# Editing a minibinder against Staphylococcus CMP-binding-factor 1

Target, CMP-binding-factor 1 (possibly a single domain): MRNIENLNPGDSVDHFFLVHKATQGVTAQGKDYMTLHLQDKSGEIEAKFWTATKNDMATIKPEEIVHVKGDIINYRGNKQMKVNQIRLATTEDQLKTEQFVDGALYHRQKYKKRFLIIC

Starting binder, 74 residues: SRERRRRMRELVRELRALLKQLRKAKDEDDFIMLEQQIQDLLKELKELMGDDPEFRRAYDEIARALQEVRRRRQ

Backbone model:
Amino acid sequence: MRNIENLNPGDSVDHFFLVHKATQGVTAQGKDYMTLHLQDKSGEIEAKFWTATKNDMATIKPEEIVHVKGDIINYRGNKQMKVNQIRLATTEDQLKTEQFVDGALYHRQKYKKRFLIIC
Amino acid sequence: SRERRRRMRELVRELRALLKQLRKAKDEDDFIMLEQQIQDLLKELKELMGDDPEFRRAYDEIARALQEVRRRRQ
């Protein structure tokens, strides 16, 4: 499994990430796309899904684990991922969220969620 | 200022390089990506260039080239 910190422009990915942030954008020509912030324990990378469908935008949300096929590029001195294919992980993939986050950060986020639900 | 003009020259160089890549692009997602990157840099150039005729001409040239590439793709 190749960690985000070890990815370089020219590399391809074909494995799982945690979605930290998912937003919609519109190109100058009116085409919808997604910007994702994908993470693992080593870091976070900004990803663009230029051919995202309405279903993709409705289903790919923060805190979901996704399987991604994509390419790493250099854009203005920063590495970025171009998403070719993406899907939600399923129970058959046997993955847990803590595999993709720093232990201290994950515990803090988990406690905030539980606290907000009770309140 | 000297810093602003340096930035604008860098933007023009980057824009011309992206146009070269766009002309070679075969995949839909690569074309969409490169076109949006060019639009982002054109917006930044427009914000910086004011009335400067050198950079206005460069902006118009690049914007026209982008339209031509789009037309040829159809």
């Amino acid at each position: 499994m190749r960690n985000i910190e070890n990815l370089n422009p020219g590399d391809s990915v074909d494995h799982f990430f945690l979605v930290h942030k998912a937003t919609q954008g519109v190109t100058a020509q009116g085409k919808d796309y997604m910007t994702l912030h994908l993470q693992d324990k080593s870091g976070e990378i900004e990803a663009k899904f230029w051919t995202a469908t309405k279903n993709d935008m409705a289903t790919i949300k923060p805190e979901e684990i996704v399987h991604v096929k994509g390419d790493i590029i250099n854009y203005r001195g920063n590495k970025q991922m171009k998403v070719n294919q993406i899907r939600l992980a399923t129970t058959e993939d046997q993955l847990k969220t803590e595999q993709f986050v720093d232990g201290a950060l994950y515990h803090r986020q988990k406690y905030k969620k539980r606290f907000l639900i009770i309140c | 200022s000297r810093e602003r003009r340096r930035r604008m020259r860098e933007l023009v160089r980057e824009l011309r390089a992206l146009l070269k890549q766009l002309r070679k692009a075969k995949d839909e997602d690569d074309f969409i990506m490169l076109e949006q990157q060019i639009q982002d840099l054109l917006k930044e150039l427009k914000e910086l260039m004011g009335d400067d005729p050198e950079f206005r001409r460069a902006y118009d040239e690049i914007a026209r080239a982008l339209q031509e590439v789009r037309r040829r793709r159809q």

The site spanned target strand residues T27, K31, Y75 and K82 and target loop residues A28, Q29, W50 and R76. The binder faced it mainly with helix 2. All structures and outcomes here are unverified model predictions, not measurements.

Each design was built on the current lead, initially the starting binder. Residues belong to the binder unless labelled as the target's.

## D29->W, I32->E, R70->H

This variant was predicted to bind far worse, with no reliable placement on the target. D29 had formed a salt bridge with target K82, I32 had packed against target K31 and W50, and R70, on helix 3, had hydrogen-bonded to target Q29. Any of these could have mattered.

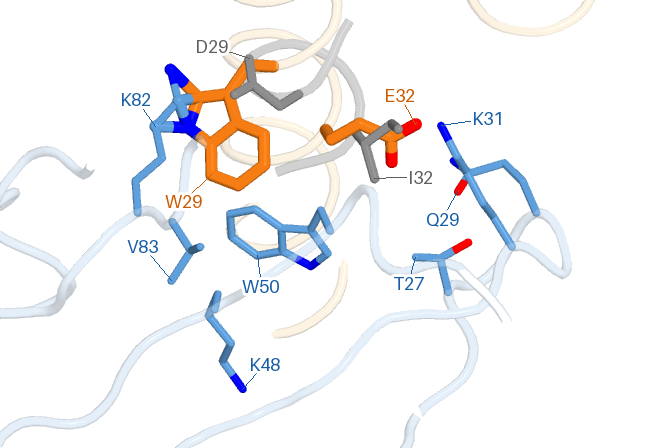
D29->W and I32->E near target K31, W50 and K82, with old side chains gray, new ones orange and target residues blue. Here and below, any dashes link polar atoms that lie close in one sampled model; the text counts only contacts that most of the models share.

## E28->D, Q36->H, R70->I

The model suggested that these edits left recognition about the same. H36 kept contact with target W50 and traded a hydrogen bond to the target A28 backbone for one to target Y33, perhaps an even exchange. I70 still touched target Q29, without hydrogen bonding, and D28 lost a marginal contact. The current lead stayed.

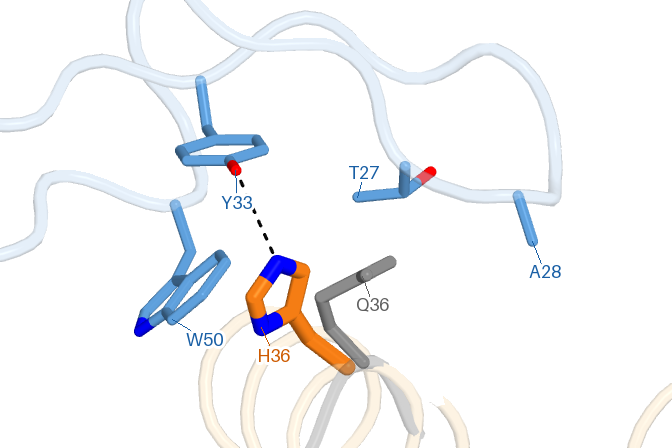
Q36->H with target T27, A28, Y33 and W50.

## M33->Q, Q39->M, E44->K

Given these edits, the variant was expected to fall far short of the current lead, and its pose was uncertain. Polar glutamine replaced a methionine lying against target W50 and K82, while Q39 had touched target A28. K44 reversed the charge that had paired with target R76, plausibly causing repulsion.

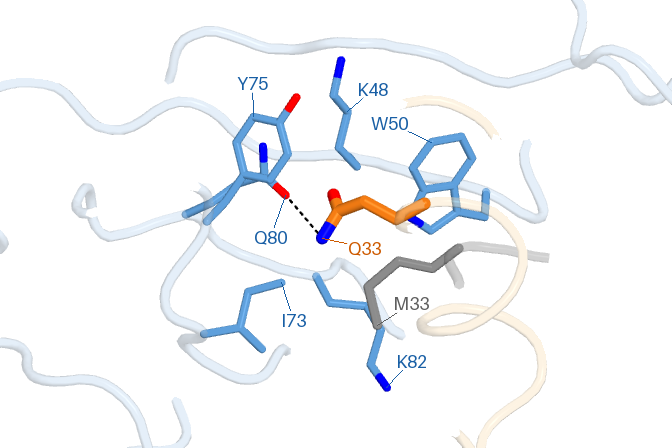
M33->Q with target W50, Y75 and K82.

## M33->H, R70->L

Here the prediction was weaker binding, in a different pose. H33 kept target W50 but lost target K82, and L70 lost target Q29. Flexible methionine may fit between the two target side chains better than a rigid ring.

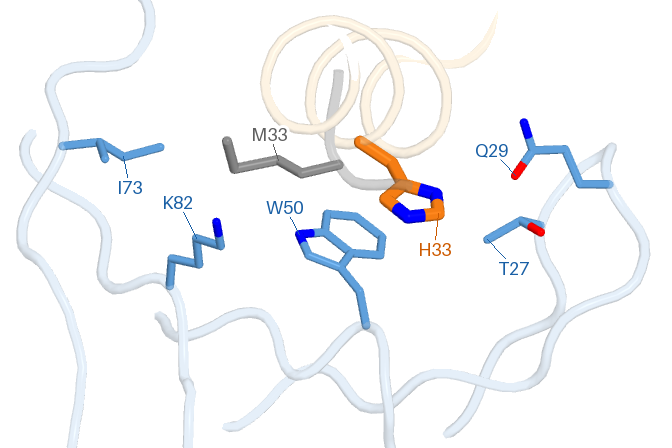
M33->H with target W50, I73 and K82.

## E14->R, Q39->L, L41->F

The model suggested that this combination severely hindered recognition, and it found no dependable pose. E14, on helix 1, had grazed target R76, L41 had packed against it, and Q39 had met target A28. Added positive charge and bulk near that arginine were possible causes.

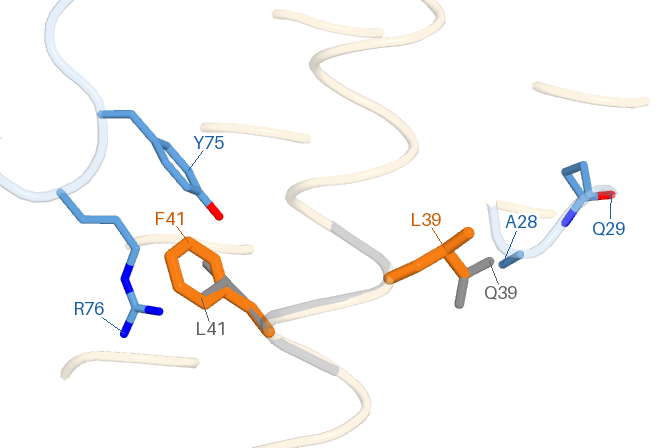
Q39->L and L41->F, overlaid on the earlier pose, with target A28, Y75 and R76.

## Q36->E, E44->D

This variant was expected to surpass the current lead, and both edits were carried forward. E36 preserved packing on target T27 and W50 and the hydrogen bond to the target A28 backbone. The shorter D44 still paired with target R76. The contacts did not explain the gain, though a carboxylate can be a stronger hydrogen-bond acceptor than an amide.

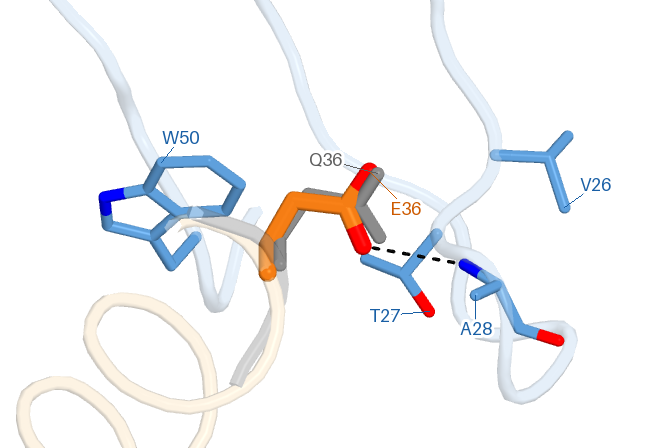
Q36->E with target T27, A28 and W50.

## M33->I, Q37->Y, Q39->F

Predicted binding was much poorer, with no trustworthy pose. The original helix 2 residues had rested on target W50 and K82 (M33), target Y75 (Q37) and target A28 (Q39). A branched side chain and two aromatic rings may have fitted this face badly.

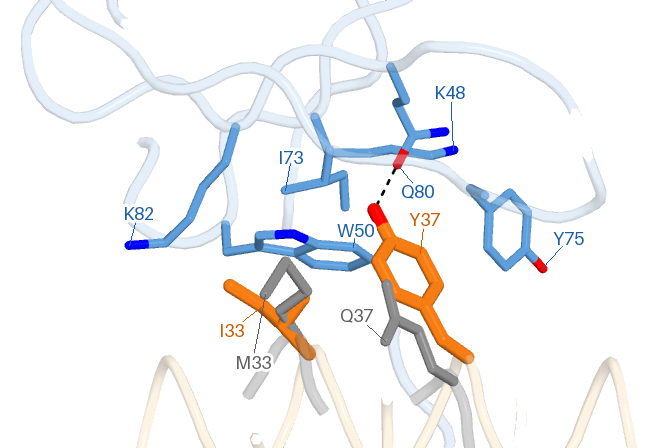
Q37->Y and M33->I with target W50, Y75 and K82.

## I32->E, E35->Y, Q37->G

The model suggested a large loss of recognition and could not place the binder with confidence. E32 put charge where isoleucine had met target K31 and W50, and Y35 added bulk where glutamate had met target Q29. Glycine removed the side chain facing target Y75 and may have loosened helix 2.

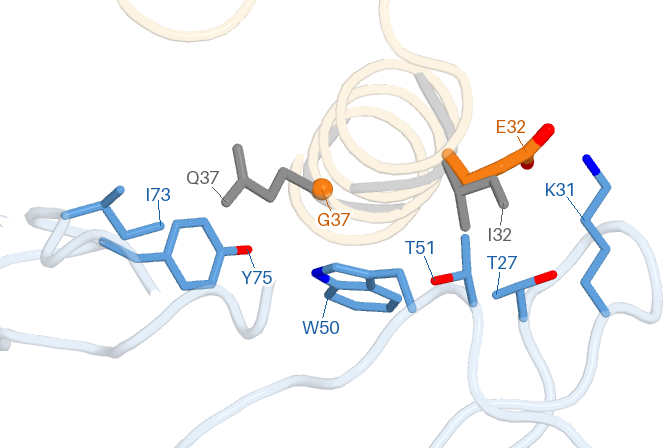
I32->E and Q37->G, overlaid on the earlier pose, with target K31, W50 and Y75.

## L11->D, R70->I

The variant was expected to fall short of the current lead. L11 had brushed target R76, but D11 found no steady partner, so it may have cost helix 1 a hydrophobic residue for no return. I70 only grazed target Q29, which hydrogen-bonded to E35 instead.

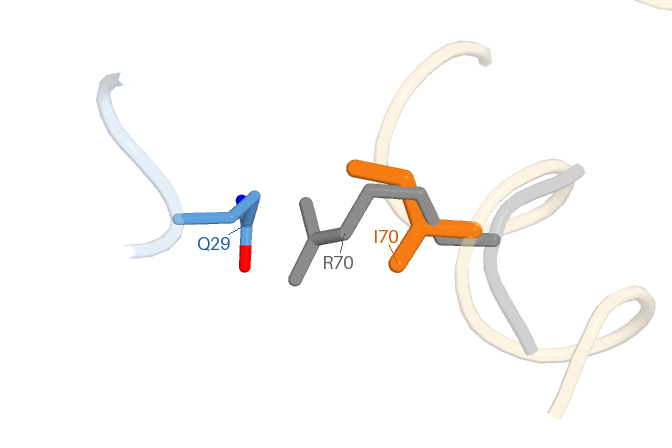
R70->I with target Q29.

## L11->F, E28->Q, E36->L

This design was predicted to bind far more weakly, and its placement was unresolved. L11 and E28 had only skimmed target R76 and T51, respectively. E36 had been more involved, and leucine's side chain cannot hydrogen-bond to the target A28 backbone, making that edit a plausible suspect.

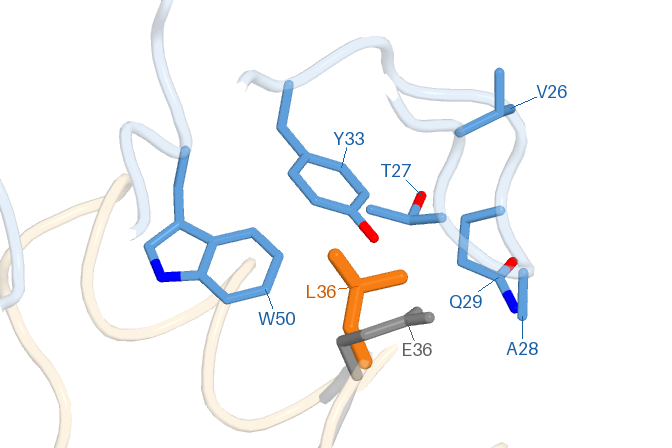
E36->L, overlaid on the earlier pose, with target T27, A28 and W50.

## E14->A, D27->K, L41->I

The model suggested that these edits enhanced recognition, and this became the current lead. Neither position 14 nor loop position 27 had a steady target contact before or after. I41 packed on target R76 as leucine had, and the Q37 backbone gained a hydrogen bond to target Y75. Helix 2 may have seated better, but no edit could be credited alone.

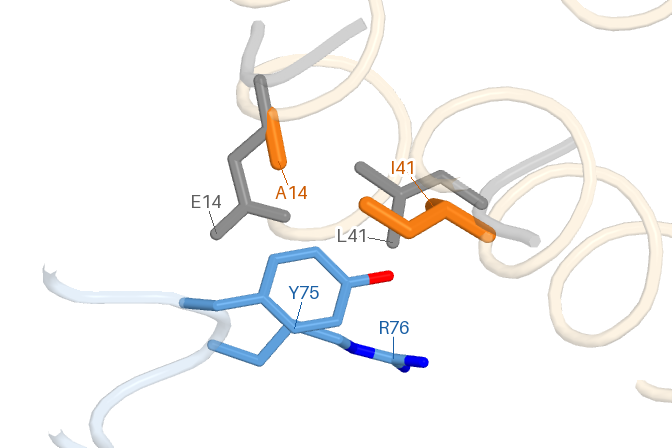
L41->I and E14->A with target Y75 and R76.

## L11->D, K26->R, R70->I

With these edits, binding was expected to trail the current lead. D11 did form a salt bridge with target R76, while loop position 26 stayed off the target. I70 loosened the contact with target Q29, which again hydrogen-bonded to E35. The contacts left the decline unexplained.

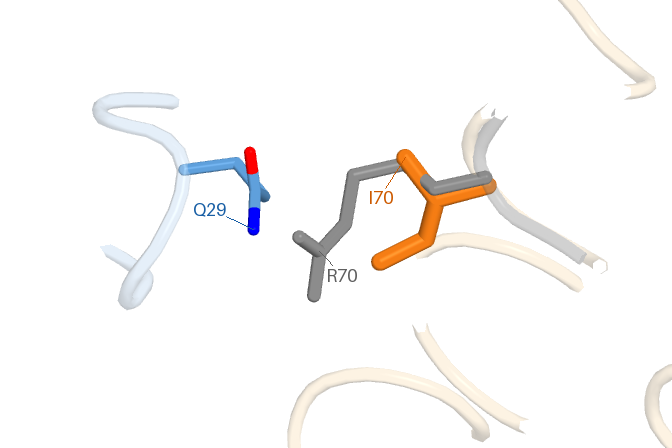
R70->I beside target Q29.

## E10->K, Q39->H, R70->I

The prediction was about the same binding, so the current lead stayed. Position 10 remained without a partner, and H39 packed on target A28 as glutamine had. I70 only brushed target Q29. E35 gained a hydrogen bond to target Q29 as the Q37 backbone lost its bond to target Y75, possibly balancing out.

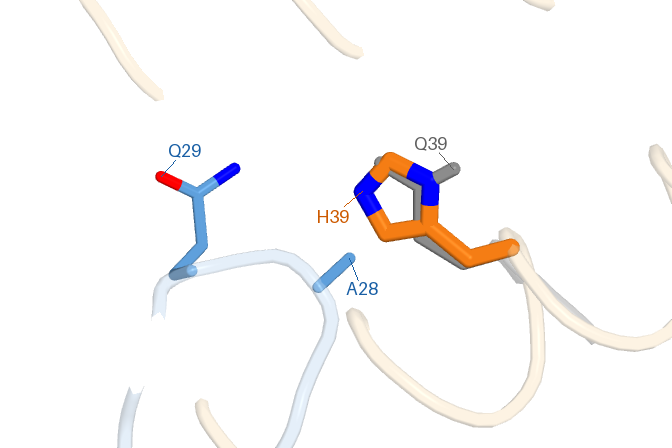
Q39->H with target A28 and Q29.

## L11->D, A14->D, Q39->H

The model suggested improved recognition, and all three edits were carried forward. D11 and D14 both formed salt bridges with target R76, which leucine had only grazed and alanine had not held. H39 kept the contact with target A28. Q37 and D40 lost hydrogen bonds to target Y75, and D40 lost its bridge to target R76. Gripping the arginine with helix 1 acids may have outweighed those losses.

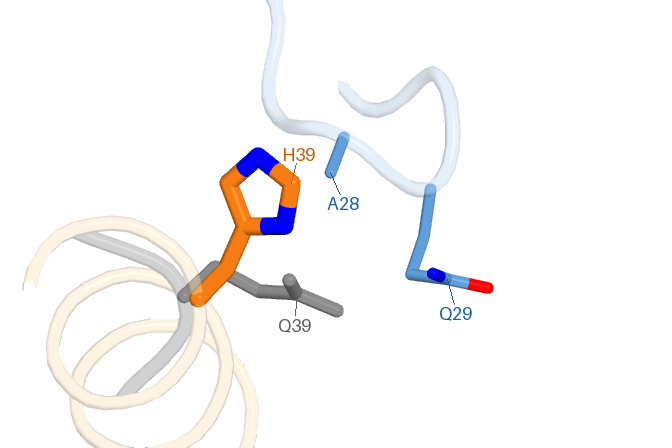
Q39->H beside target A28 and Q29.

## E35->L, I41->A

This variant was expected to fall well below the current lead. L35 and A41 retained only glancing contact with target Q29 and R76, respectively. D14 also lost target R76, and new contacts, including a bridge from D44 to that arginine, did not compensate. I41 may have helped position it for helix 1.

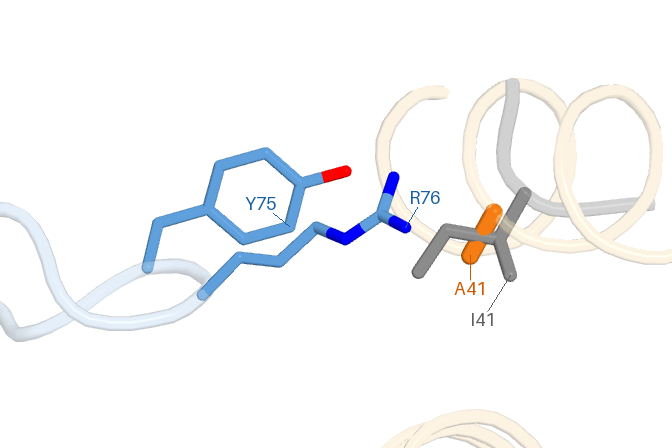
I41->A with target Y75 and R76.

## E10->D, D29->F, E36->F

Binding was predicted to be much weaker. F29 packed on target T51 and K82 but gave up the salt bridge. F36 lay against target Y33 and W50, losing target T27 and the hydrogen bond to target A28. Position 10 stayed marginal. Aromatic packing apparently could not replace the polar interactions.

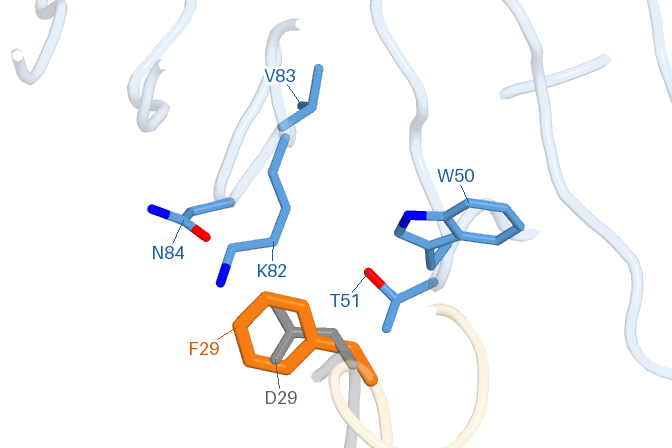
D29->F with target W50, T51 and K82.

## D14->W, E36->H, Q37->I

The model suggested that these edits greatly hindered recognition. W14 packed on target N74 and R76 without a salt bridge, although D44 gained one to that arginine. H36 touched target T27, Y33 and W50 but lost the hydrogen bond to target A28, and I37 kept target Y75. Histidine at 36 had been tolerated earlier, when it hydrogen-bonded to target Y33; here it did not.

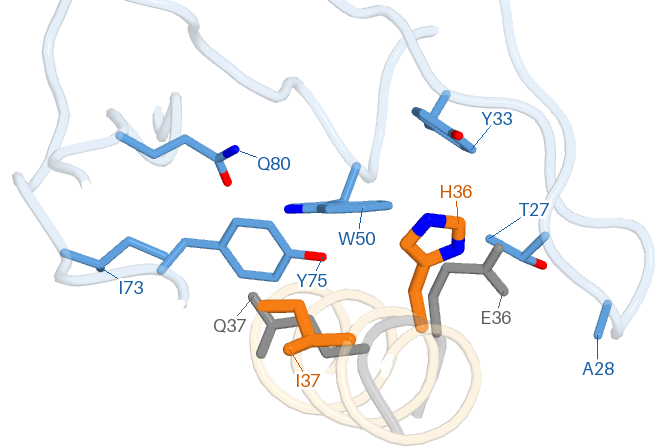
E36->H and Q37->I with target Y33, W50 and Y75.

## L18->A, F55->A

The variant was expected to roughly match the current lead and was not carried forward. A18 lost a faint contact with target Y75, and position 55, on helix 3, had no steady contact in either form. Both seemed peripheral to the interface.

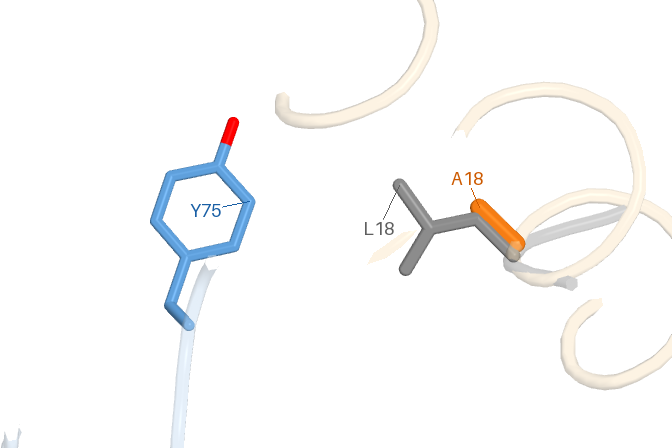
L18->A with target Y75.

## D14->A, E28->V

The prediction for this pair was weaker binding. A14 lost both packing and the salt bridge with target R76, and V28 lost the bridge that E28 had by then formed with target K31. Both removed an acid facing a basic residue, so either could have been responsible.

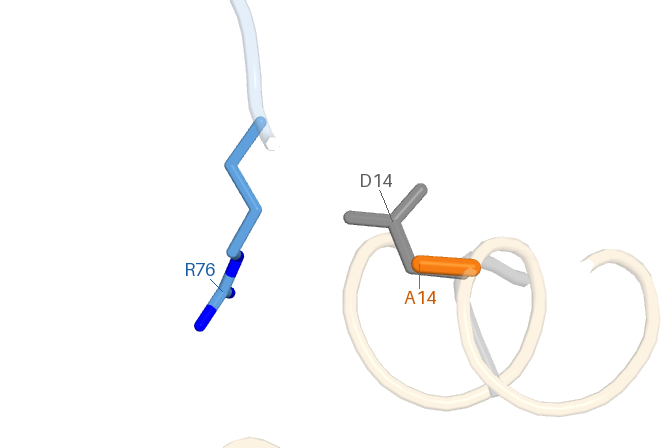
D14->A with target R76.

## What the target wants

The best design overall came from the L11->D, A14->D and Q39->H step: SRERRRRMREDVRDLRALLKQLRKAKKEDDFIMLEEQIHDILKDLKELMGDDPEFRRAYDEIARALQEVRRRRQ

It differed from the start by L11->D, E14->D, D27->K, Q36->E, Q39->H, L41->I and E44->D. It was predicted to bind far better, with a confidently modelled interface.

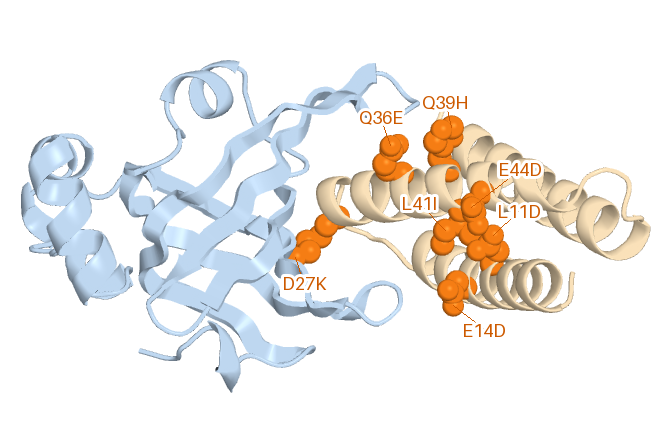
The final complex, with the target pale blue, the binder pale orange and side chains differing from the start as orange spheres.

The predictions favored acids facing the target's basic residues: D11 and D14 at target R76, E28 at target K31, and D29 and D30 at target K82. D11 appeared in a gain only alongside D14 and H39.

They also favored medium-sized hydrophobic side chains on helix 2, with I32 and M33 against target W50 and I41 against target R76. Position 36 suited a hydrogen-bonding residue, with glutamate reaching the target A28 backbone. Polar E35, Q37 and H39 rested on target Q29, Y75 and A28, respectively, while positions 18, 55 and 70 seemed more forgiving.

The predictions disfavored positive charge at 14 or 44, polar residues at 32 or 33, alanine at 41, and large hydrophobic replacements for the interface acids. Because the edits came in groups, these preferences remain inferences from combinations.